# Mutating a minibinder against an Oxalobacteraceae proline-rich protein

The target is a proline-rich protein from Oxalobacteraceae.

Target sequence: MNTSIYDKTAKGREEIATRKFQLASRLRALLVLVDGHRPEEELLRNVAGLGLTESALQELLAQGYIVLATSYASLPEPEPEPAPEAAPPIPQPSDQVRQFQSVYDFYNKTIKSTMGLRGFTLQLKVEKAGSVDELRQLRDPYVEAVQKAKGRDTAALLAQQLDQLLAN

Starting binder: SSLRERLRRRALQKVMERTEITGIDEEILFYGLIRRYNRWKRGEEEVSEEDREALEEFMRGIRLAERQ

The predicted pose of the binder on its target:
């Protein structure tokens, strides 16, 4: 057993953005973490505190929210969009899960735009994080990396935005 | 099979050296780079010129490995 790696389908992205399909909140938390680059073992470790097991991944597969990332010839589905901007009002996950998603999306977007491929390791750490507290621990390395890539002014601006998300 | 794995690793090592990526599982990076390339090609993601060259070289090596 090694790296069964899953990616979100268009249905999965739409559910994250809109909750159109009424996915249970605990399964939605797992779906948020699936981004085509995390091995199954790390996904399950990150959600073990929520009582989720391998069966949760199988359920997401069965319902069409994720697919196995296969060979290099396979085209993965698009990455998650920054989801909260368009989300309709529906029963929401806990405040920590909502905050987690906001910080997660912020990191993913800005790591790519400021660091490109050089930010892959930091992006992986973001994807491995299973809680807002773990994402908060990445703040200082993130700000340092942005400063190295884009300079002090950009780092200060993004740090301010990140701190607002981390404060709720 | 063994030749394919060696060619994949070589392509991945070139990208890691070029971008200074370290501390990441190679299989995860492998699929992540493919995903980034595909999104760029579909117009869904902007990629700097330096990263474009790295992704193109990576995909060339992967396609060579696929033929083995």
């Amino acid at each position: 057993m090694n790296t069964s790696i899953y990616d979100k389908t268009a249905k999965g992205r739409e559910e994250i953005a809109t909750r159109k399909f009424q996915l249970a909140s605990r399964l939605r938390a797992l779906l948020v973490l699936v981004d085509g680059h995390r091995p199954e073992e790390e996904l399950l470790r990150n959600v073990a505190g929520l009582g989720l097991t391998e069966s949760a991944l199988q359920e997401l597969l069965a319902q069409g929210y994720i697919v196995l990332a296969t060979s290099y010839a396979s085209l993965p589905e698009p990455e998650p969009e920054p989801a909260p901007e368009a989300a309709p009002p529906i029963p929401q996950p806990s405040d920590q899960v909502r905050q987690f998603q906001s910080v997660y999306d912020f990191y993913n977007k800005t790591i790519k735009s400021t660091m490109g491929l050089r930010g892959f390791t930091l992006q992986l750490k973001v994807e491995k994080a299973g809680s807002v507290d773990e994402l908060r621990q990445l703040r200082d390395p993130y700000v340092e990396a942005v400063q190295k890539a884009k300079g002090r002014d950009t780092a200060a601006l993004l740090a301010q935005q990140l701190d607002q998300l981390l404060a709720n | 099979s063994s030749l394919r794995e060696r060619l994949r690793r070589r392509a991945l090592q070139k990208v890691m050296e070029r971008t200074e990526i370290t501390g990441i599982d190679e299989e995860i990076l492998f699929y992540g780079l493919i995903r980034r390339y595909n999104r760029w090609k579909r117009g869904e993601e902007e990629v700097s010129e330096e990263d474009r060259e790295a992704l193109e070289e990576f995909m060339r090596g992967i396609r060579l490995a696929e033929r083995q």

All structures and binding effects here are computed by a model rather than measured.

## Trial 1: T19K and I24V

According to the prediction, T19K with I24V makes the binder far worse at holding the target. In the starting binder, T19 in helix 1 rests against target L117 and makes a backbone hydrogen bond to target R118, while loop residue I24 covers target F120 and L124. The variant cannot be placed reliably, so repulsion between the lysine and target R118 is only a guess. The start remains the running best.

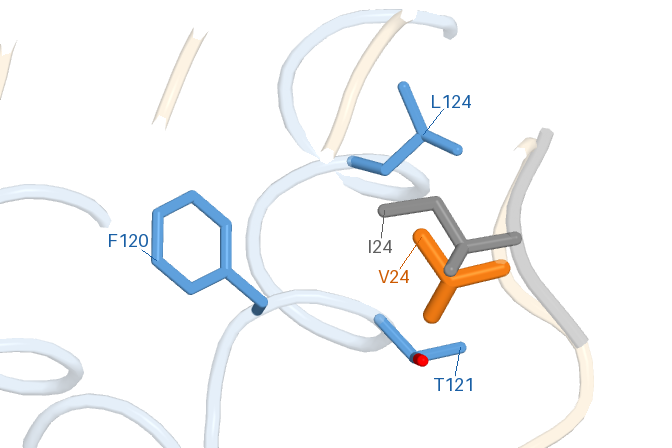
I24V overlaid on the earlier pose near target F120, T121 and L124, with the old side chain gray, the new one orange and target residues blue. Dashes in these pictures mark polar contacts in a single prediction; the discussion ignores those that don't recur across predictions.

## Trial 2: T22E and I24V

For T22E with I24V, the computed effect on binding is favorable. Binder position 22 trades its backbone hydrogen bond to target T121 for a glancing contact, and V24 keeps target F120 but loses L124. The binder also shifts, bringing its I28 onto target F120 and its E45 onto target K112, which may outweigh those losses. Both mutations carry forward.

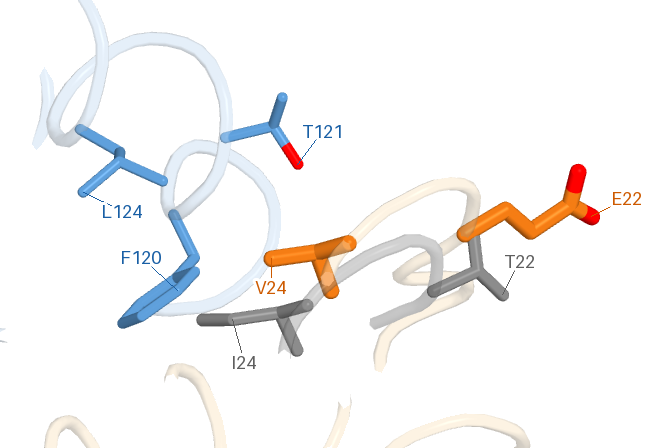
T22E and I24V beside target F120, T121 and L124.

## Trial 3: T19S and I21R

T19S with I21R makes predicted binding much weaker. Binder T19 and loop residue I21 both lean on target L117, and I21 also meets target F120. No dependable pose emerges for the variant. Putting a charge on this greasy patch is plausibly costly, though losing threonine's methyl group could matter too. Neither mutation is kept.

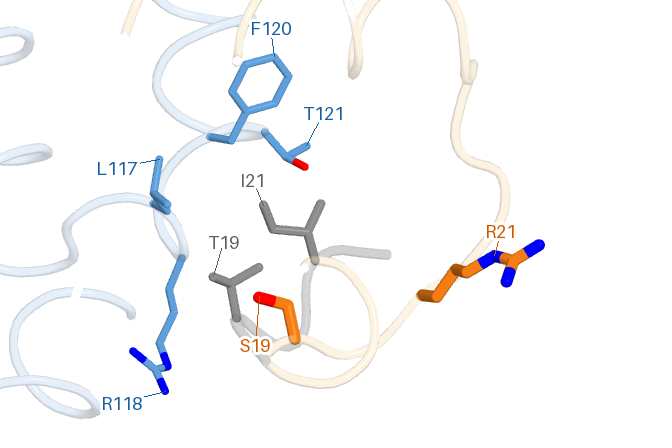
T19S and I21R overlaid on the earlier pose, with target L117, R118, F120 and T121.

## Trial 4: R35E and R39A

Against the running best, the R35E/R39A variant is predicted to bind about equally well. In helix 2, binder position 35 loses its salt bridge to target D7 and just grazes target V32, while A39 removes a positive charge near target K112. The shifted binder gains contacts, including a salt bridge from its D25 to target R19. Gains and losses may cancel, and the running best stands.

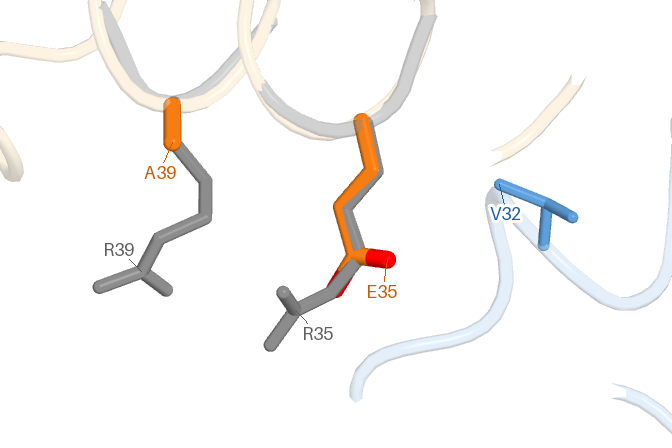
R35E and R39A with target V32, the old binder overlaid on the new pose.

## Trial 5: R18L and A54G

The model expects R18L with A54G to leave the binder with a far poorer hold. Beforehand, binder R18 makes a backbone hydrogen bond to target R118, and A54 brushes target L117. The variant has no trustworthy pose, so contacts cannot explain the drop, although glycine may destabilize helix 3. Both mutations are dropped.

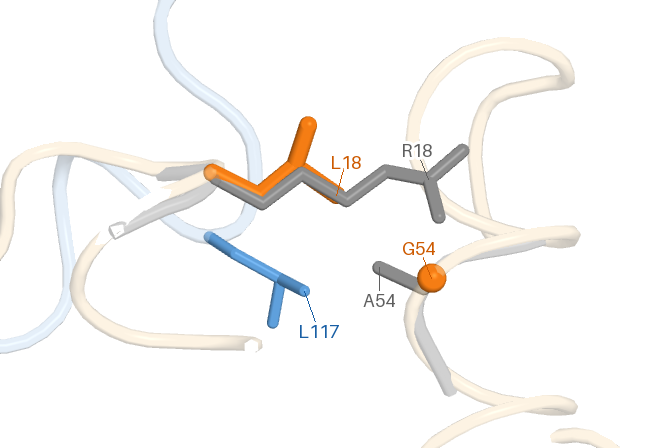
R18L and A54G overlaid on the earlier pose, with target L117.

## Trial 6: R8M and L55M

The modelled effect of R8M with L55M is unfavorable for binding. Binder position 8 has no stable target contact before or after. In helix 3, L55 sits against target L117, which M55 only skims. Flexible methionine may fill that spot less well than leucine, but neither mutation is tested alone. The running best is unchanged.

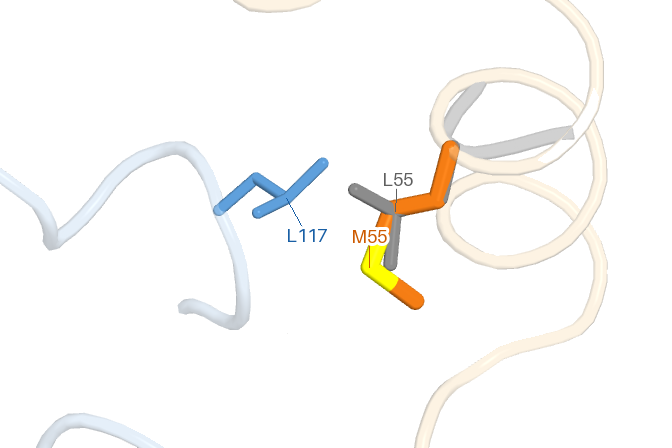
L55M next to target L117.

## Trial 7: T19E and R35H

T19E with R35H weakens predicted binding. Binder E19 gains a salt bridge to target R118, and H35 exchanges the bridge to target D7 for contact with target N46. However, the pose shifts and binder I21 leaves target L117 and F120. The new charge pair may not repay that lost hydrophobic packing, and the variant is set aside.

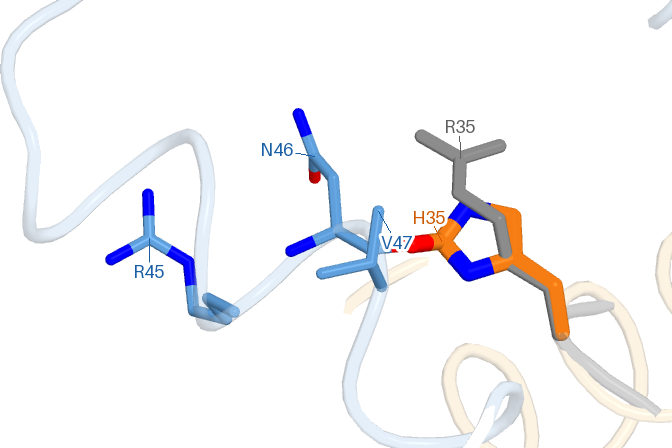
R35H near target R45, N46 and V47, the old binder overlaid on the new pose.

## Trial 8: T19E and V24F

Compared with the running best, the T19E/V24F variant has far worse computed binding. Binder T19 starts against target L117 and V24 against target F120, but the model finds no convincing placement after the change. Phenylalanine may be too bulky for this loop, though T19E could share the blame. Neither carries forward.

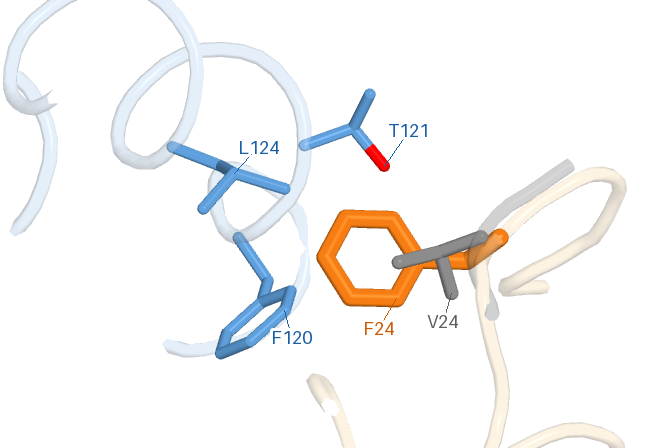
V24F overlaid on the earlier pose, with target F120, T121 and L124.

## Trial 9: E50Y and L55F

According to the prediction, E50Y with L55F loosens the binder's hold. Binder Y50 cannot replace glutamate's salt bridge to target R118. F55 still meets target L117, but the binder shifts and its I28 comes off target F120. Either the lost charge or the added bulk in helix 3 could be responsible. The running best stays.

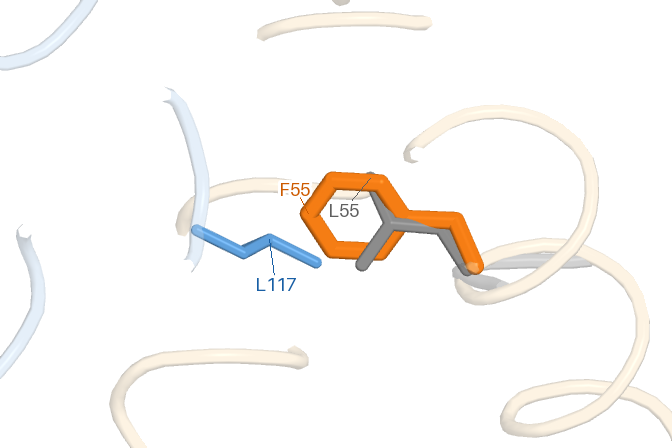
L55F beside target L117, the old binder overlaid on the new pose.

## Trial 10: R35F and I62V

For R35F with I62V, the predicted effect on binding is strongly favorable. Binder position 35 gives up its salt bridge to target D7, and the new ring nestles among target L33, R38, L43, N46 and V47. As the pose shifts, binder D25 also pairs with target R28.

An aromatic ring filling a largely hydrophobic pocket is the likeliest explanation, since binder position 62 makes no lasting contact either way, but the mutations are not separated. Both enter the running best.

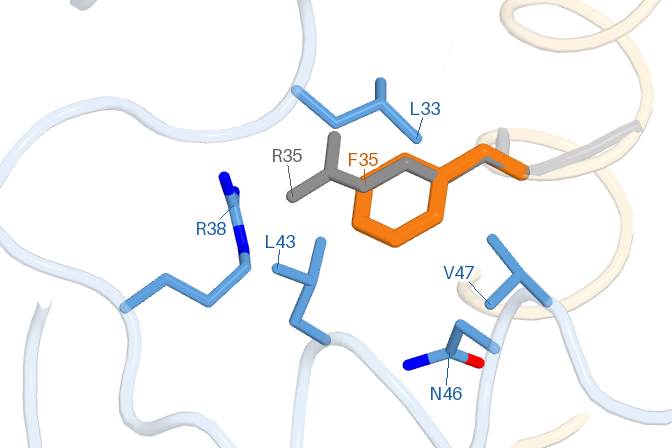
R35F with target L33, R38, L43, N46 and V47, the old binder overlaid on the new pose.

## Trial 11: R39Y and R42W

R39Y with R42W makes modelled binding much weaker. Binder R39 forms a salt bridge with target E42, and binder R42 hydrogen-bonds to target N46 and the R45 backbone. The aromatic replacements lose these bonds, and binder F35 slips off target R38 and L43. This polar rim seems to suit flexible hydrogen-bond donors despite nearby positive charges. The arginines stay.

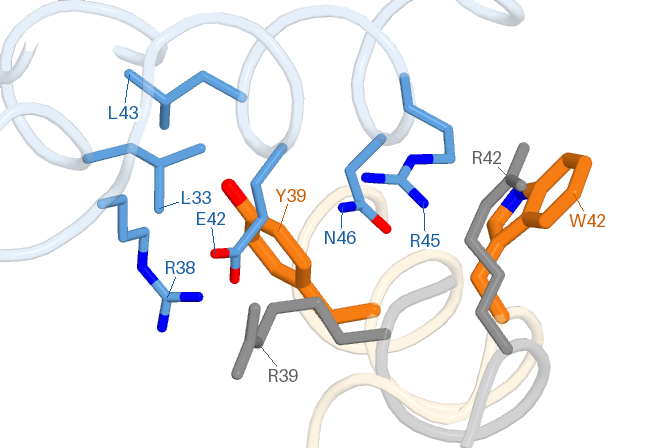
R39Y and R42W with target R38, E42, R45 and N46.

## Trial 12: E27Q and F35H

Set against the running best, the E27Q/F35H variant is predicted to bind worse. Neutral binder Q27 loses the salt bridge to target R19 and the contact with target S25. Binder H35 settles nowhere on the target, perhaps because histidine is too polar for the pocket phenylalanine fills. Either loss could matter, and both mutations are discarded.

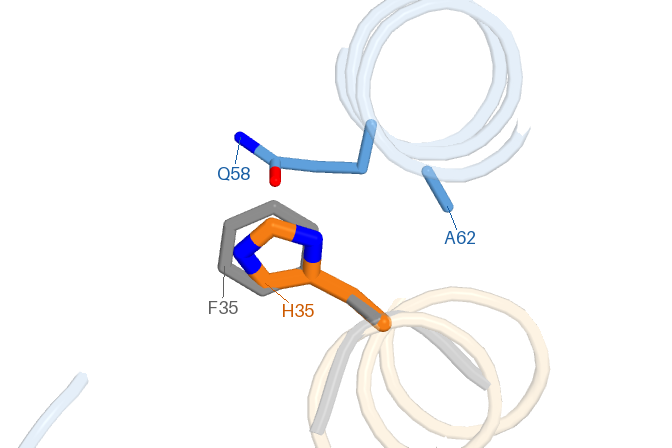
F35H with target Q58 and A62, the old binder overlaid on the new pose.

## Trial 13: I28L and G32S

The model expects I28L with G32S to make the binder worse at holding the target. In helix 2, L28 keeps target V32 and L124 but swaps target F120 for R28, while binder S32 now presses on F120. Binder E22 loses its backbone hydrogen bond to target T121, and binder I34 leaves target L50. Small shape changes may unsettle a close fit here. Neither is retained.

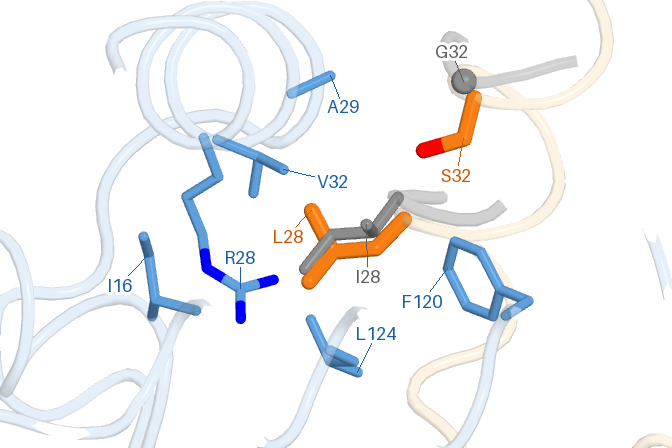
I28L and G32S near target R28, V32, F120 and L124.

## Trial 14: E27H and Y31E

The computed effect of E27H with Y31E is strongly unfavorable for binding. Binder H27 loses the salt bridge to target R19, and E31 keeps none of tyrosine's contacts with target R26, A29 and L50. Binder F35 also loses target L33. A carboxylate probably suits the nonpolar A29/L50 surface poorly, compounding the lost charge pair. The running best holds.

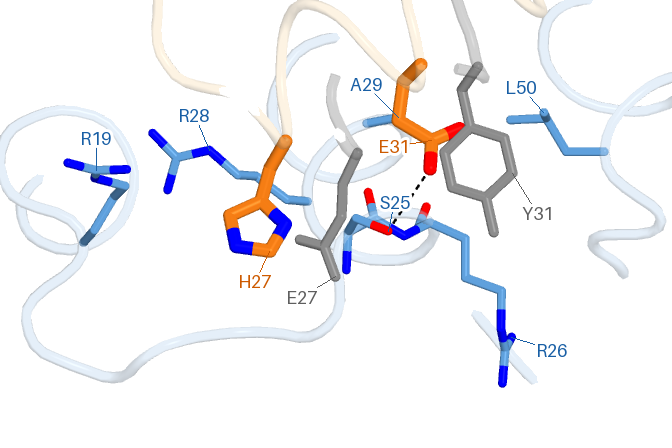
E27H and Y31E near target R19, S25, R26, A29 and L50.

## Trial 15: F35R and R36I

F35R with R36I is expected to weaken binding. The binder adopts a different pose, with its R35 against target D35 instead of in the pocket. Binder I36 keeps target L117 and adds F120, but loses arginine's hydrogen bond to target Q123. Emptying the pocket is the probable cost, consistent with trials 10 and 12. Both mutations are dropped.

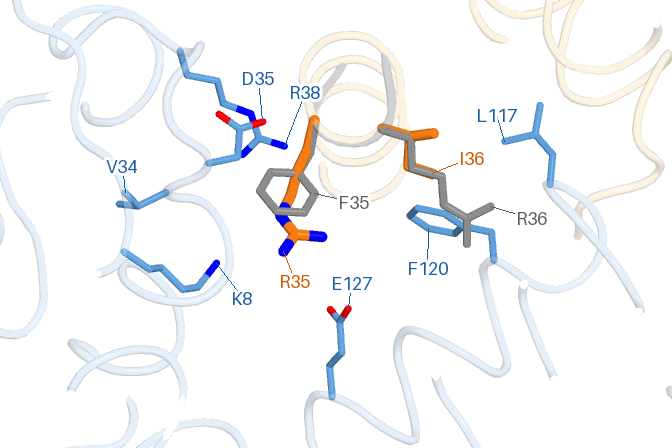
F35R and R36I with target D35, R38, L117 and F120, the old binder overlaid on the new pose.

## Trial 16: T19V and R42Y

Next to the running best, the T19V/R42Y variant has worse predicted binding. Binder V19 adds contact with target R118, while Y42 lies against target R45 without arginine's hydrogen bonds. Binder E20 loses its salt bridge to target R118, and binder I21 and I28 both leave target F120. These scattered losses cannot be assigned to one mutation, and neither is kept.

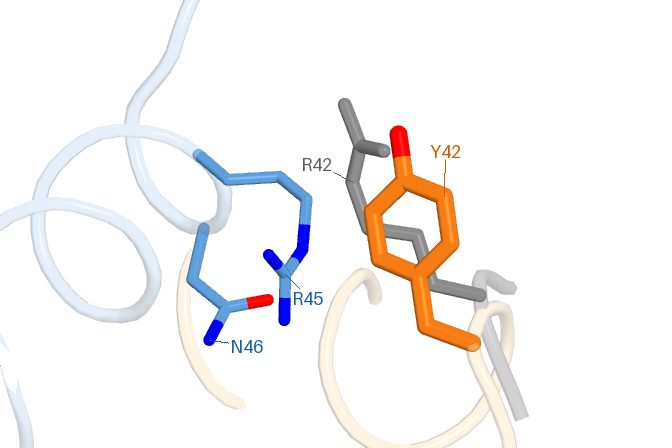
R42Y beside target R45 and N46.

## Trial 17: T19Q and Y31V

According to the prediction, T19Q with Y31V makes the binder better at holding the target. Binder Q19 reaches target R118 as well as L117. The smaller V31 keeps target A29 and L50 but releases R26, which binder E27 now contacts. Binder R18 also gains a backbone hydrogen bond to target R118. Glutamine's uncharged reach and valine's compact fit may each help, and both carry forward.

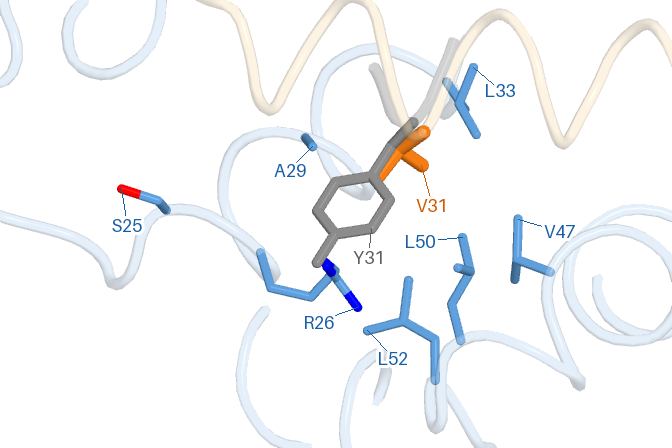
Y31V with target S25, R26, A29 and L50.

## The resulting design

The trial 17 variant is the best overall. It carries T19Q, T22E, I24V, Y31V, R35F and I62V, and is predicted to bind far better than the start.

Final binder: SSLRERLRRRALQKVMERQEIEGVDEEILFVGLIFRYNRWKRGEEEVSEEDREALEEFMRGVRLAERQ

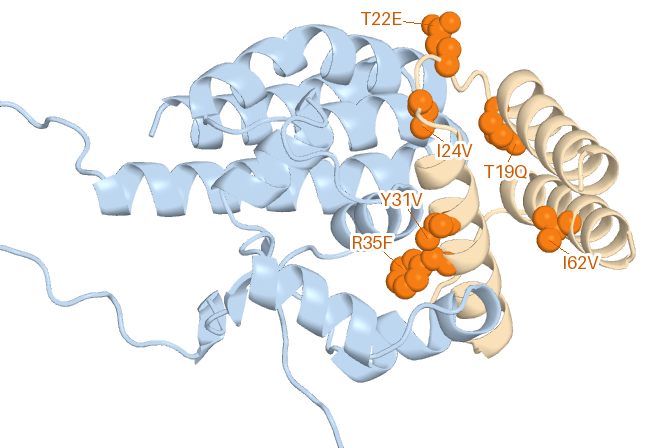
The final complex, with the target pale blue, the binder pale orange and side chains that differ from the start as orange spheres.

## What this target wants from a binder

The predictions favor covering two hydrophobic areas. The pocket lined by target L33, L43 and V47 prefers phenylalanine at binder position 35 over the charged or polar residues tried. The patch around target L117, F120 and L124 takes branched aliphatic side chains, supplied by binder I21, V24, I28, L29, L33 and L55. Binder V31 adds a compact contact with target A29 and L50, and neutral Q19 fits beside target L117 and R118.

Around these areas, the predictions favor complementary polar groups. Binder E20 and E50 pair with target R118, binder D25 with target R19 and R28, and binder E27 with target R26. Binder R39 and R42 bond to the rim formed by target E42, R45 and N46.

They disfavor charge at binder positions 21 and 31, aromatic bulk at 24, 39, 42 and 55, glycine at 54, and losing the acids at 27 and 50. Because every trial pairs two mutations, each single-position preference remains an inference.